# Tuning an antibody Fv against a DUF982 protein

The target is a DUF982 domain-containing protein from Alphaproteobacteria: MIEVNWGETITLYAPKYKKIEHFRTIEKAQYWLRCKWPEMTAQRSEALLKTQLAMDCLIPVGEAKNAFITAAHAAGYSTRTAT

The starting Fv, numbered sequentially along each chain, is: VH: EVQLQQSGAELVRPGASVKLSCTASGFTTLISLSHWVKQRPEQGLEWIGRIFLKNGKTRYAPKFQDKATITADTSSNTAYLQLSSLTSEDTAVYYCTRLGLQNGVQVNYWGQGTTLTVSS VL: DIQMTQTTSSLSASLGDRVTISCRASQDIKGNVNWYQQKPDGTVKLLIYYNDFLHSGVPSRFSGSGSGTDYSLTISNLEQEDIATYFCQQHLKNPHTFGGGTKVEIK

Predicted starting complex, target first:
């Protein structure tokens, strides 16, 4: 199965976790939302749904990306994007 | 709260078509999916397909691609399952579901089921 | 198609027991598994989605676990209202196939 690429890399950073993580695919983002997310928030739930919808080709990849970034900000991450 | 109300039982003859309905209340977002599932006692549960309410895009299990047509009327918050060229194999209980967000939480609710009997 | 196999079609347990229901996929489904409860009256509810996320309103005695091809649903403390048939479903690939179900009964 080919993973769905955002077209750019999203980098999450949070000083309190002392961790930098890079997200190039929707599948990695969804795995982190399911398994490695620090808080149960509404933004996390929205990102989970929208990443699934984008993987099913029902919404644009950009909507899933924006939902993931919003969930990351709500969880206390800073984000950076690189083309 | 959220309720999915399905249309009543149907008794139909082979060769006919039938259109089953499923109306949601308490759940109005168009960023949602409606799925249909067939249940026969010996066959268990079979996923038929789904429709994305925002844009009407459907997907069907290959087995049902020439049997089922899923539509929706967003103004009445209703999804439909049409079954064509009915045979005894179509005798089953049919469930609808609705998946989406409610109060920021992902939910998936089921209707009560509609019994379809195809009999000569 | 991805086959979902629940080899136990029926099990009996006592109230208060820990009950585990197994489901095996014919290929790696990467945690894309839901668990459903069907009561004797036909009422169906989602219990668990994405392997281990508890659906809204579902008691915490229900939990899901597993990875790869092997998944399970656990009821930590069986109650009278848990008498039902339990189905797994994969949602990784079309068609979204169900397991054959496991009926839970009280001894």
């Amino acid at each position: 199965m080919i993973e769905v690429n955002w077209g750019e890399t999203i980098t999450l950073y949070a000083p309190k976790y002392k961790k930098i993580e890079h997200f190039r695919t929707i599948e990695k983002a969804q795995y982190w939302l399911r398994c490695k997310w620090p808080e149960m928030t509404a933004q996390r739930s929205e990102a989970l749904l929208k990443t699934q919808l984008a993987m099913d080709c029902l919404i644009p990849v950009g909507e899933a990306k924006n939902a993931f970034i919003t969930a990351a900000h709500a969880a206390g991450y800073s984000t950076r994007t690189a083309t | 709260e959220v309720q999915l109300q399905q249309s009543g039982a149907e008794l139909v003859r082979p060769g006919a078509s039938v259109k089953l309905s499923c109306t949601a209340s308490g759940f109005t977002t168009l960023i949602s999916l409606s799925h249909w599932v067939k249940q026969r006692p010996e066959q268990g549960l079979e996923w038929i397909g789904r429709i994305f309410l925002k844009n009407g895009k459907t997907r069907y299990a290959p087995k049902f691609q020439d049997k089922a047509t899923i539509t929706a009327d967003t103004s009445s918050n209703t999804a439909y399952l049409q079954l064509s060229s009915l045979t005894s194999e179509d005798t089953a209980v049919y469930y609808c579901t609705r998946l989406g967000l409610q109060n920021g939480v992902q939910v998936n609710y089921w209707g009560q089921g509609t019994t379809l009997t195809v009999s000569s | 198609d991805i086959q979902m196999t629940q080899t136990t079609s029926s099990l009996s347990a006592s109230l208060g027991d820990r009950v585990t229901i197994s489901c095996r996929a014919s290929q790696d489904i990467k945690g894309n598994v839901n668990w459903y409860q069907q009561k004797p009256d036909g009422t169906v509810k989602l219990l668990i989605y994405y392997n281990d996320f508890l659906h809204s309103g579902v008691p915490s005695r229900f939990s899901g676990s597993g990875s790869g091809t092997d998944y399970s649903l656990t009821i930590s403390n069986l109650e009278q209202e848990d008498i039902a048939t339990y189905f797994c479903q994969q949602h990784l690939k079309n068609p979204h196939t169900f397991g054959g179900g496991t009926k839970v009964e009280i001894k």

All structures and binding outcomes here are computed, and none is measured.

## 1. VH I31L/VL F53I

VH I31 grazes target L53, while VL F53 rests against target R34, R44 and L48. What verdict would you give this mutant for binding?

Favourable; predicted binding goes up, and it becomes the current lead. VH L31 settles against target L53, while VL I53 only brushes target R44. Leucine's shape may suit its nonpolar neighbour better, though either swap could supply the gain.

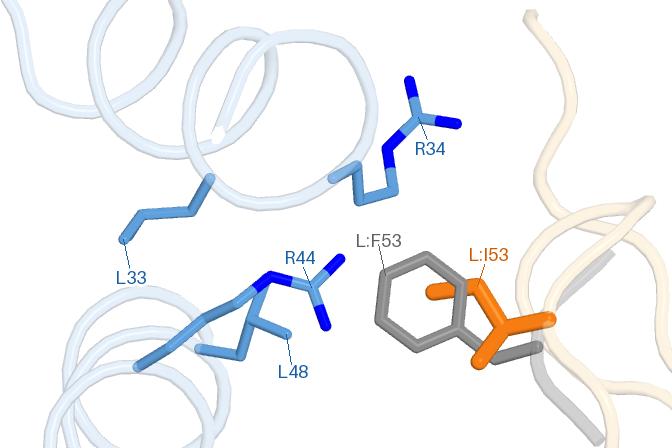
VL F53I is shown near target L33, R34, R44 and L48, with the old side chain gray, the new one orange and target residues blue. Here and below, any dashes link polar atoms that lie close in one sampled model; the discussion ignores those that don't recur across predictions.

## 2. VH L33F/L101N

VH L33 contacts target L53, and VH L101 lies against target E46 and L49. Does this mutant retain less affinity than the current lead?

Yes, it is predicted to retain far less. No reliable pose emerges, so the new contacts are unknown. Phenylalanine may crowd the site, or polar asparagine may cover target L49 poorly.

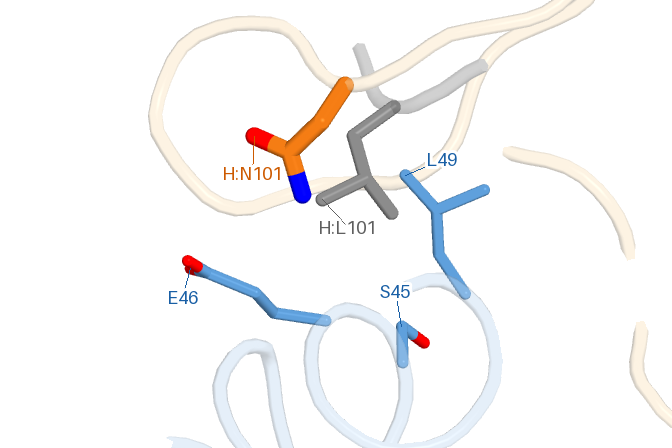
VH L101N is shown with target S45, E46 and L49.

## 3. VH N55D/VL Y50F

VH N55 hydrogen-bonds to the backbone of target L58. VL Y50 contacts target Q30 and R34 and hydrogen-bonds to target Q52. Do these swaps give better affinity than the current lead has?

No, much poorer predicted affinity. VH D55 makes no stable contact, and VL F50 meets target R34 and L48 but lacks the bonding hydroxyl. The lost hydrogen bonds probably outweigh new packing between VH L99 and target L49.

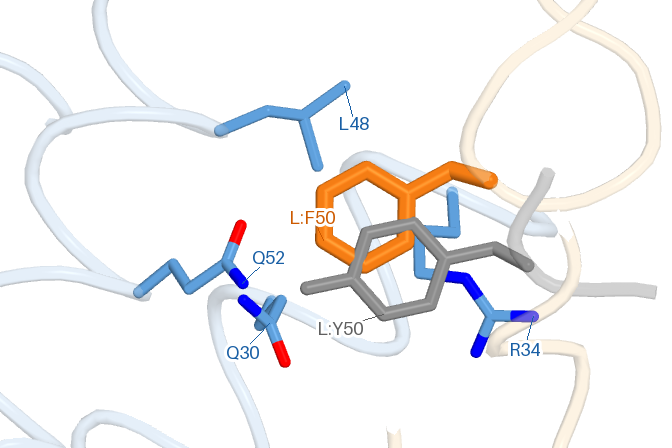
VL Y50F appears with target Q30, R34, L48 and Q52.

## 4. VH R59L/G100N

VH R59 skims target D56, and VH G100 skims target L49. How would you judge this pair for binding?

Unfavourable; computed binding drops sharply. Neither new residue holds a contact, although VL I53 gains one with target M40. Losing a positive charge near target D56, or glycine's flexibility in CDR-H3, may be responsible.

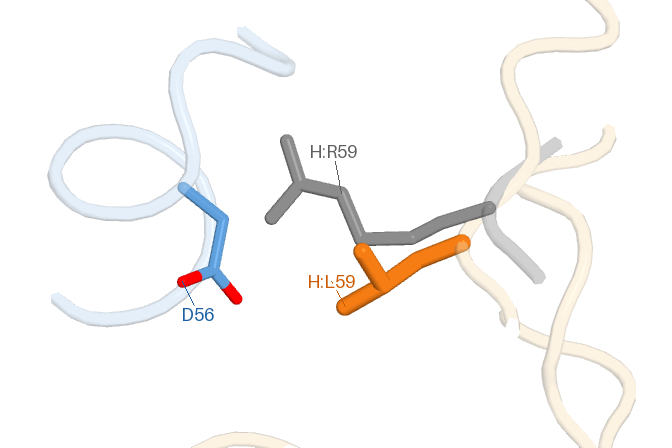
VH R59L is drawn with target D56.

## 5. VH G104W/VL K30R

VH G104 lightly touches target A42 and S45, as VL K30 does target R34. Does this mutant keep less affinity than the current lead?

Yes, the model has it keeping much less. VH W104 lies against target A42 and E46, and VL R30 forms a backbone hydrogen bond with target R34. These added contacts do not explain the loss.

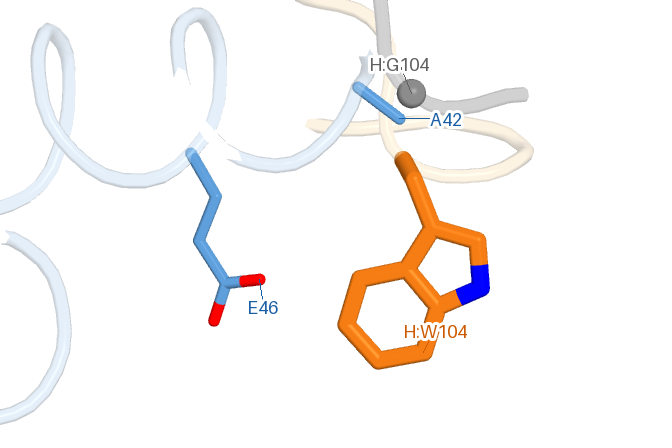
VH G104W is shown with target A42 and E46.

## 6. VL K30Y/I53F

VL K30 and I53 make only glancing contact with target R34 and R44, respectively. Does this pair improve on the current lead's affinity?

No, predicted affinity is far poorer. VL Y30 finds no steady partner, while the restored VL F53 leans on target R34. Phenylalanine may fit less well than isoleucine, but the tyrosine could equally be at fault.

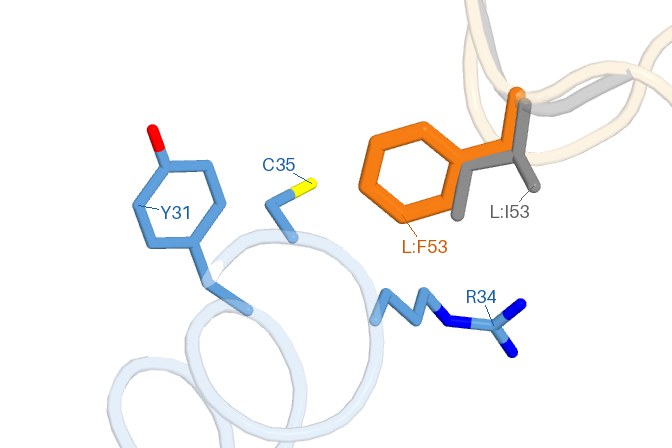
VL I53F appears with target Y31, R34 and C35, with the old binder overlaid on the new pose.

## 7. VH F52M/V105R

VH F52 covers target L53, L58 and I59, while VH V105 grazes target S45. What is your verdict on binding?

Unfavourable; modelled binding falls steeply. VH M52 only brushes target L58 and I59, and VH R105 still just grazes target S45. Flexible methionine probably covers the hydrophobic patch less well than a flat ring. New contacts from VH L33 to target L58 and VH L99 to target L49 do not compensate.

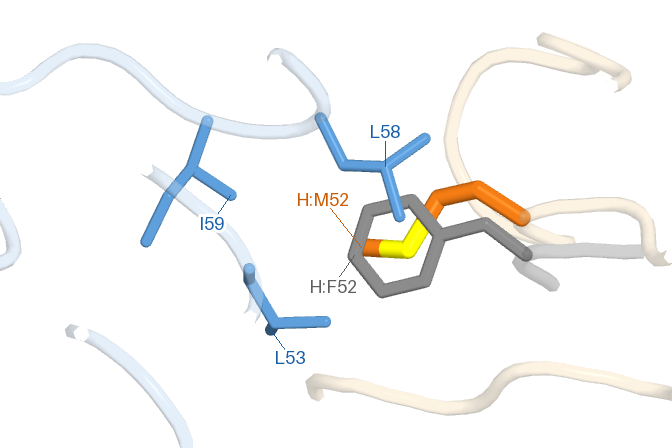
VH F52M is drawn with target L53, L58 and I59.

## 8. VH F52M/L101V

VH F52 sits on target L53, L58 and I59, and VH L101 on target E46 and L49. Does this mutant retain less affinity than the current lead?

Yes, it is expected to retain far less, and its pose is too uncertain to read. Both mutants with VH F52M fare badly, as do both that replace VH L101. Each residue probably matters, though neither is tested alone.

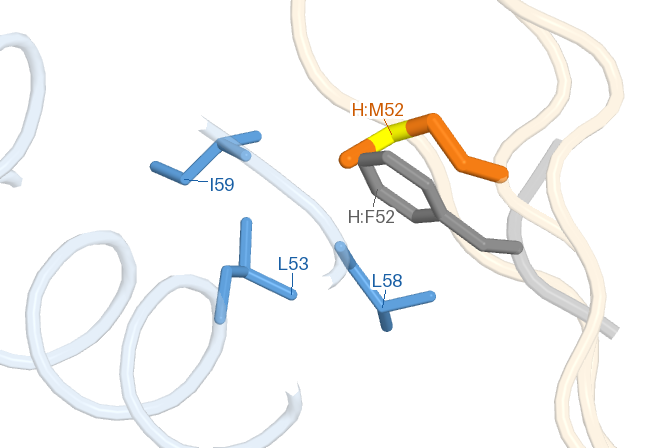
This mutant's VH F52M swap is shown with target L53, L58 and I59.

## 9. VH G104F/VL I53W

VH G104 skims target A42 and S45, and VL I53 skims target R44. Do these swaps give better affinity than the current lead has?

No, much poorer computed affinity. VH F104 meets target A42, and VL W53 spreads over target M40, R44 and L48. However, VH L31 loses its packing on target L53, and VL Y50 its hydrogen bond to target Q52. The large rings may gain local contacts by disturbing more useful ones.

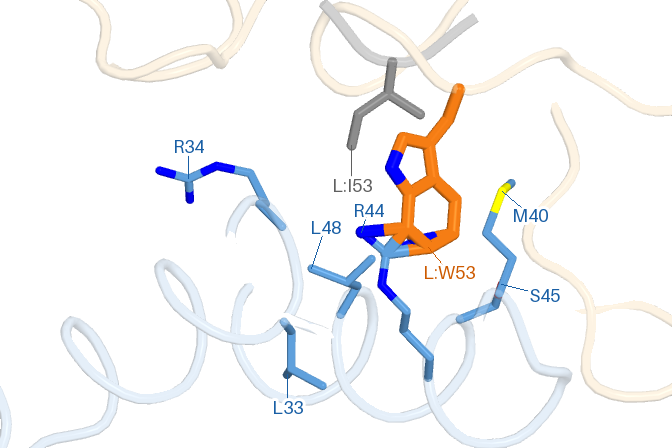
VL I53W appears with target L33, R34, M40, R44, S45 and L48.

## 10. VL K30Q/N94Y

VL K30 just reaches target R34, and VL N94 has no stable target contact. What verdict does this pair earn for binding?

Favourable; predicted binding rises, and this mutant becomes the current lead. VL Q30 makes a backbone hydrogen bond with target R34, while VL Y94 rests against target D56 and hydrogen-bonds to it. Tyrosine's reach and hydroxyl plausibly suit that acidic residue, although the swaps' effects cannot be separated.

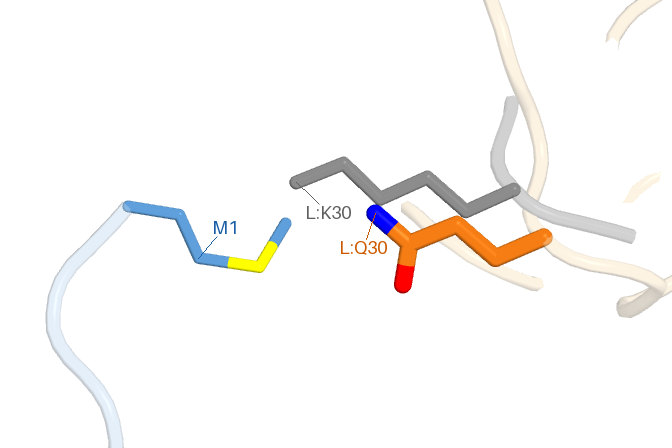
VL K30Q is shown with target M1.

## 11. VH G100A/VL I53V

In the current lead, VH G100 grazes target L49 and VL I53 sits against target M40. Does this mutant hold less affinity?

Yes, it is predicted to hold less. VH A100 still only grazes target L49, and VL V53 gives up target M40 for a faint touch on target R44. Valine may be too short for the methionine, or alanine may restrict the loop.

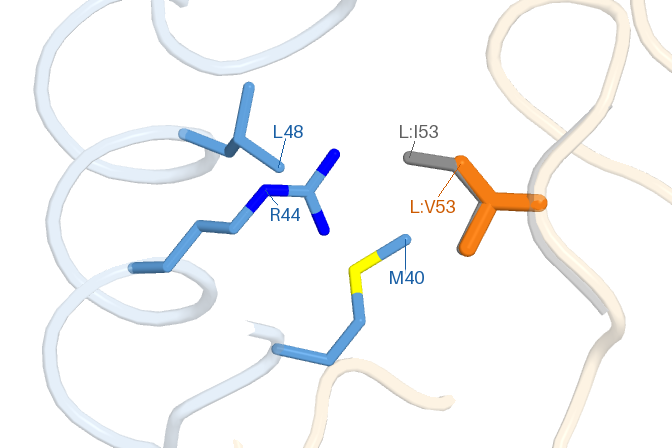
VL I53V is drawn with target M40, R44 and L48.

## 12. VL G31R/I53N

VL G31 brushes target R34, and VL I53 contacts target M40. Does this pair give better affinity than the current lead has?

No, poorer modelled affinity. VL R31 meets target C35 and VL N53 hydrogen-bonds to target R44, but VL Y50 loses its hydrogen bonds to target Q30 and Q52. The gains probably fail to repay those bonds and the lost nonpolar contact with target M40.

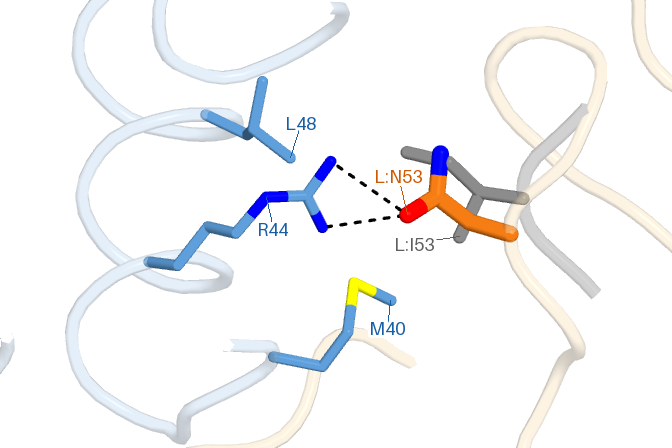
VL I53N appears with target M40, R44 and L48.

## 13. VH Q106L/VL G31T

VH Q106 lightly touches target S45, L48 and L49, and VL G31 skims target R34. How would you rate this mutant for binding?

Favourable; computed binding goes up, making it the current lead. VH L106 nestles against target L49, while VL T31 hydrogen-bonds to target R34 and contacts target C35. Both may help, with leucine matching a nonpolar helix surface and threonine offering a hydroxyl with little bulk.

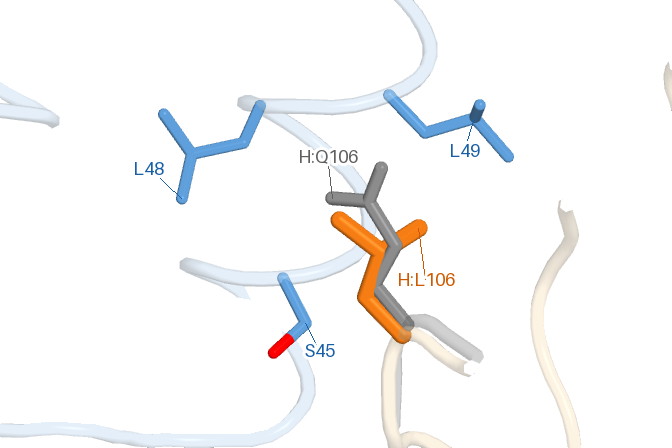
VH Q106L is shown with target S45, L48 and L49.

## 14. VH L31I/VL I53Y

VH L31 lies against target K50 and L53, and VL I53 against target M40. Does this mutant retain less affinity than the current lead?

Yes, its predicted affinity is lower. The pose shifts, leaving VH I31 only brushing target K50, L53 and E63, with VL Y53 on target S45. VH L101 loses its contact with target S45, and VL T31 its hydrogen bond to target R34. The altered branching or the larger ring may unseat the Fv.

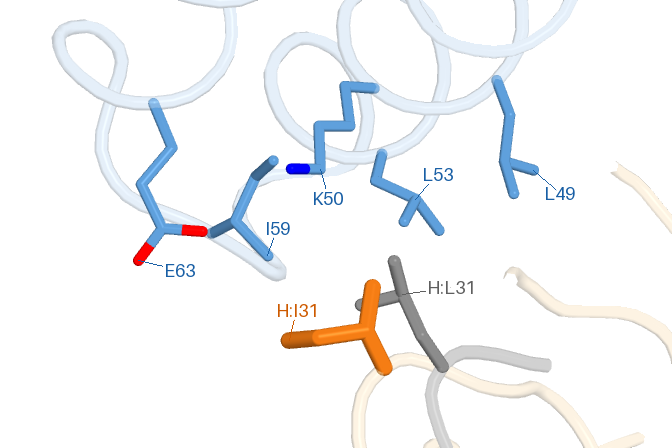
VH L31I is drawn with target L49, K50, L53, I59 and E63.

## 15. VH L106I/VL D52S

VH L106 contacts target L49, and VL D52 grazes target R34. Do these swaps give better affinity than the current lead has?

No, predicted affinity is about equal, so the lead stays. VH I106 meets target S45 and L49, while VL S52 has no steady partner. VH L31 also gains target L49, and VH N55 hydrogen-bonds to the backbone of target L58. Either aliphatic side chain seems acceptable at VH 106.

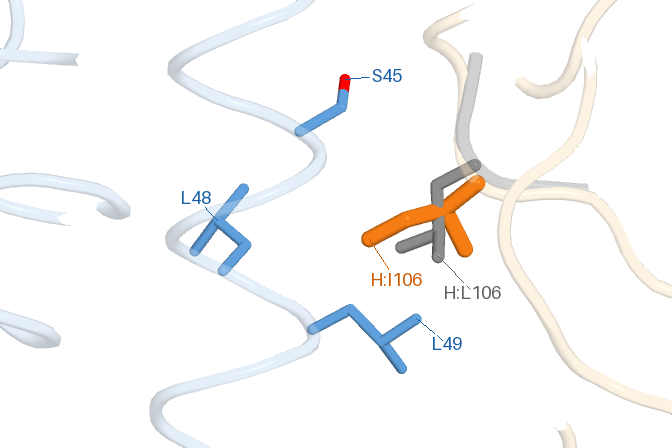
VH L106I appears with target S45, L48 and L49.

## 16. VL Q30E/N32V

VL Q30 has a backbone hydrogen bond with target R34, and VL N32 skims target Q30, R34 and Q52. What verdict would you give for binding?

Neutral; modelled binding is essentially flat, and the swaps are not kept. VL E30 preserves the backbone bond, and VL V32 rests on target R34. Such a bond need not depend on one particular side chain, which may explain the tolerance.

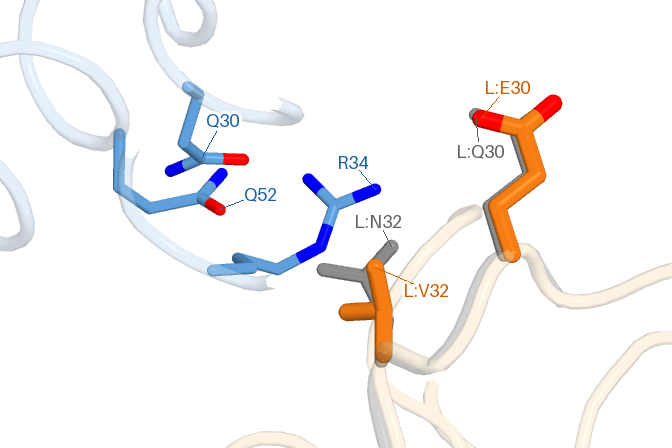
VL Q30E/N32V is shown with target Q30, R34 and Q52.

## What this target wants from a binder

The best design is mutant 13, which carries VH I31L/Q106L and VL K30Q/G31T/F53I/N94Y and is predicted to bind far better than the start: VH: EVQLQQSGAELVRPGASVKLSCTASGFTTLLSLSHWVKQRPEQGLEWIGRIFLKNGKTRYAPKFQDKATITADTSSNTAYLQLSSLTSEDTAVYYCTRLGLQNGVLVNYWGQGTTLTVSS VL: DIQMTQTTSSLSASLGDRVTISCRASQDIQTNVNWYQQKPDGTVKLLIYYNDILHSGVPSRFSGSGSGTDYSLTISNLEQEDIATYFCQQHLKYPHTFGGGTKVEIK

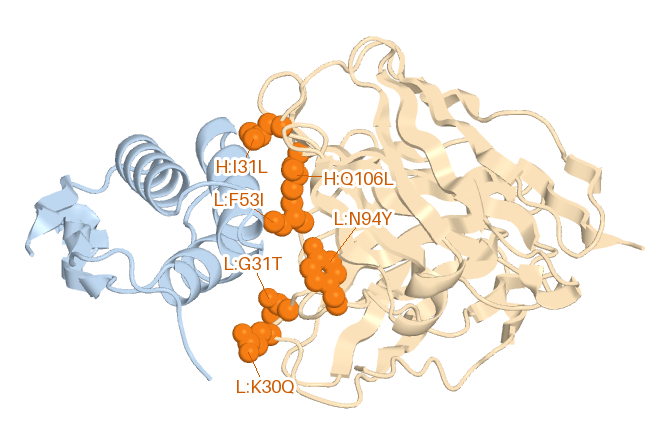
The whole final complex shows the target in pale blue and the binder in pale orange, with side chains that differ from the start as orange spheres.

The predictions favour hydrophobic cover from VH. F52 lies over target L53, L58 and I59, with VH R50 and K57 also against target L58. Leucines at VH 31 and 33 meet target L53, while VH L101 and a leucine or isoleucine at VH 106 meet target L49.

From VL, they favour hydrogen bonds backed by packing: Y50 to target Q30, T31 to target R34, and Y94 to target D56. Glutamine or glutamate suits VL 30, and isoleucine at VL 53 suits target M40.

Because every mutant pairs two swaps, these preferences remain inferences. The predictions argue against replacing VH F52, G100 or L101, putting aromatic rings at VH 104 or VL 53, and removing the VL Y50 hydroxyl along with VH N55. They also disfavour new contacts gained at the cost of established hydrogen bonds.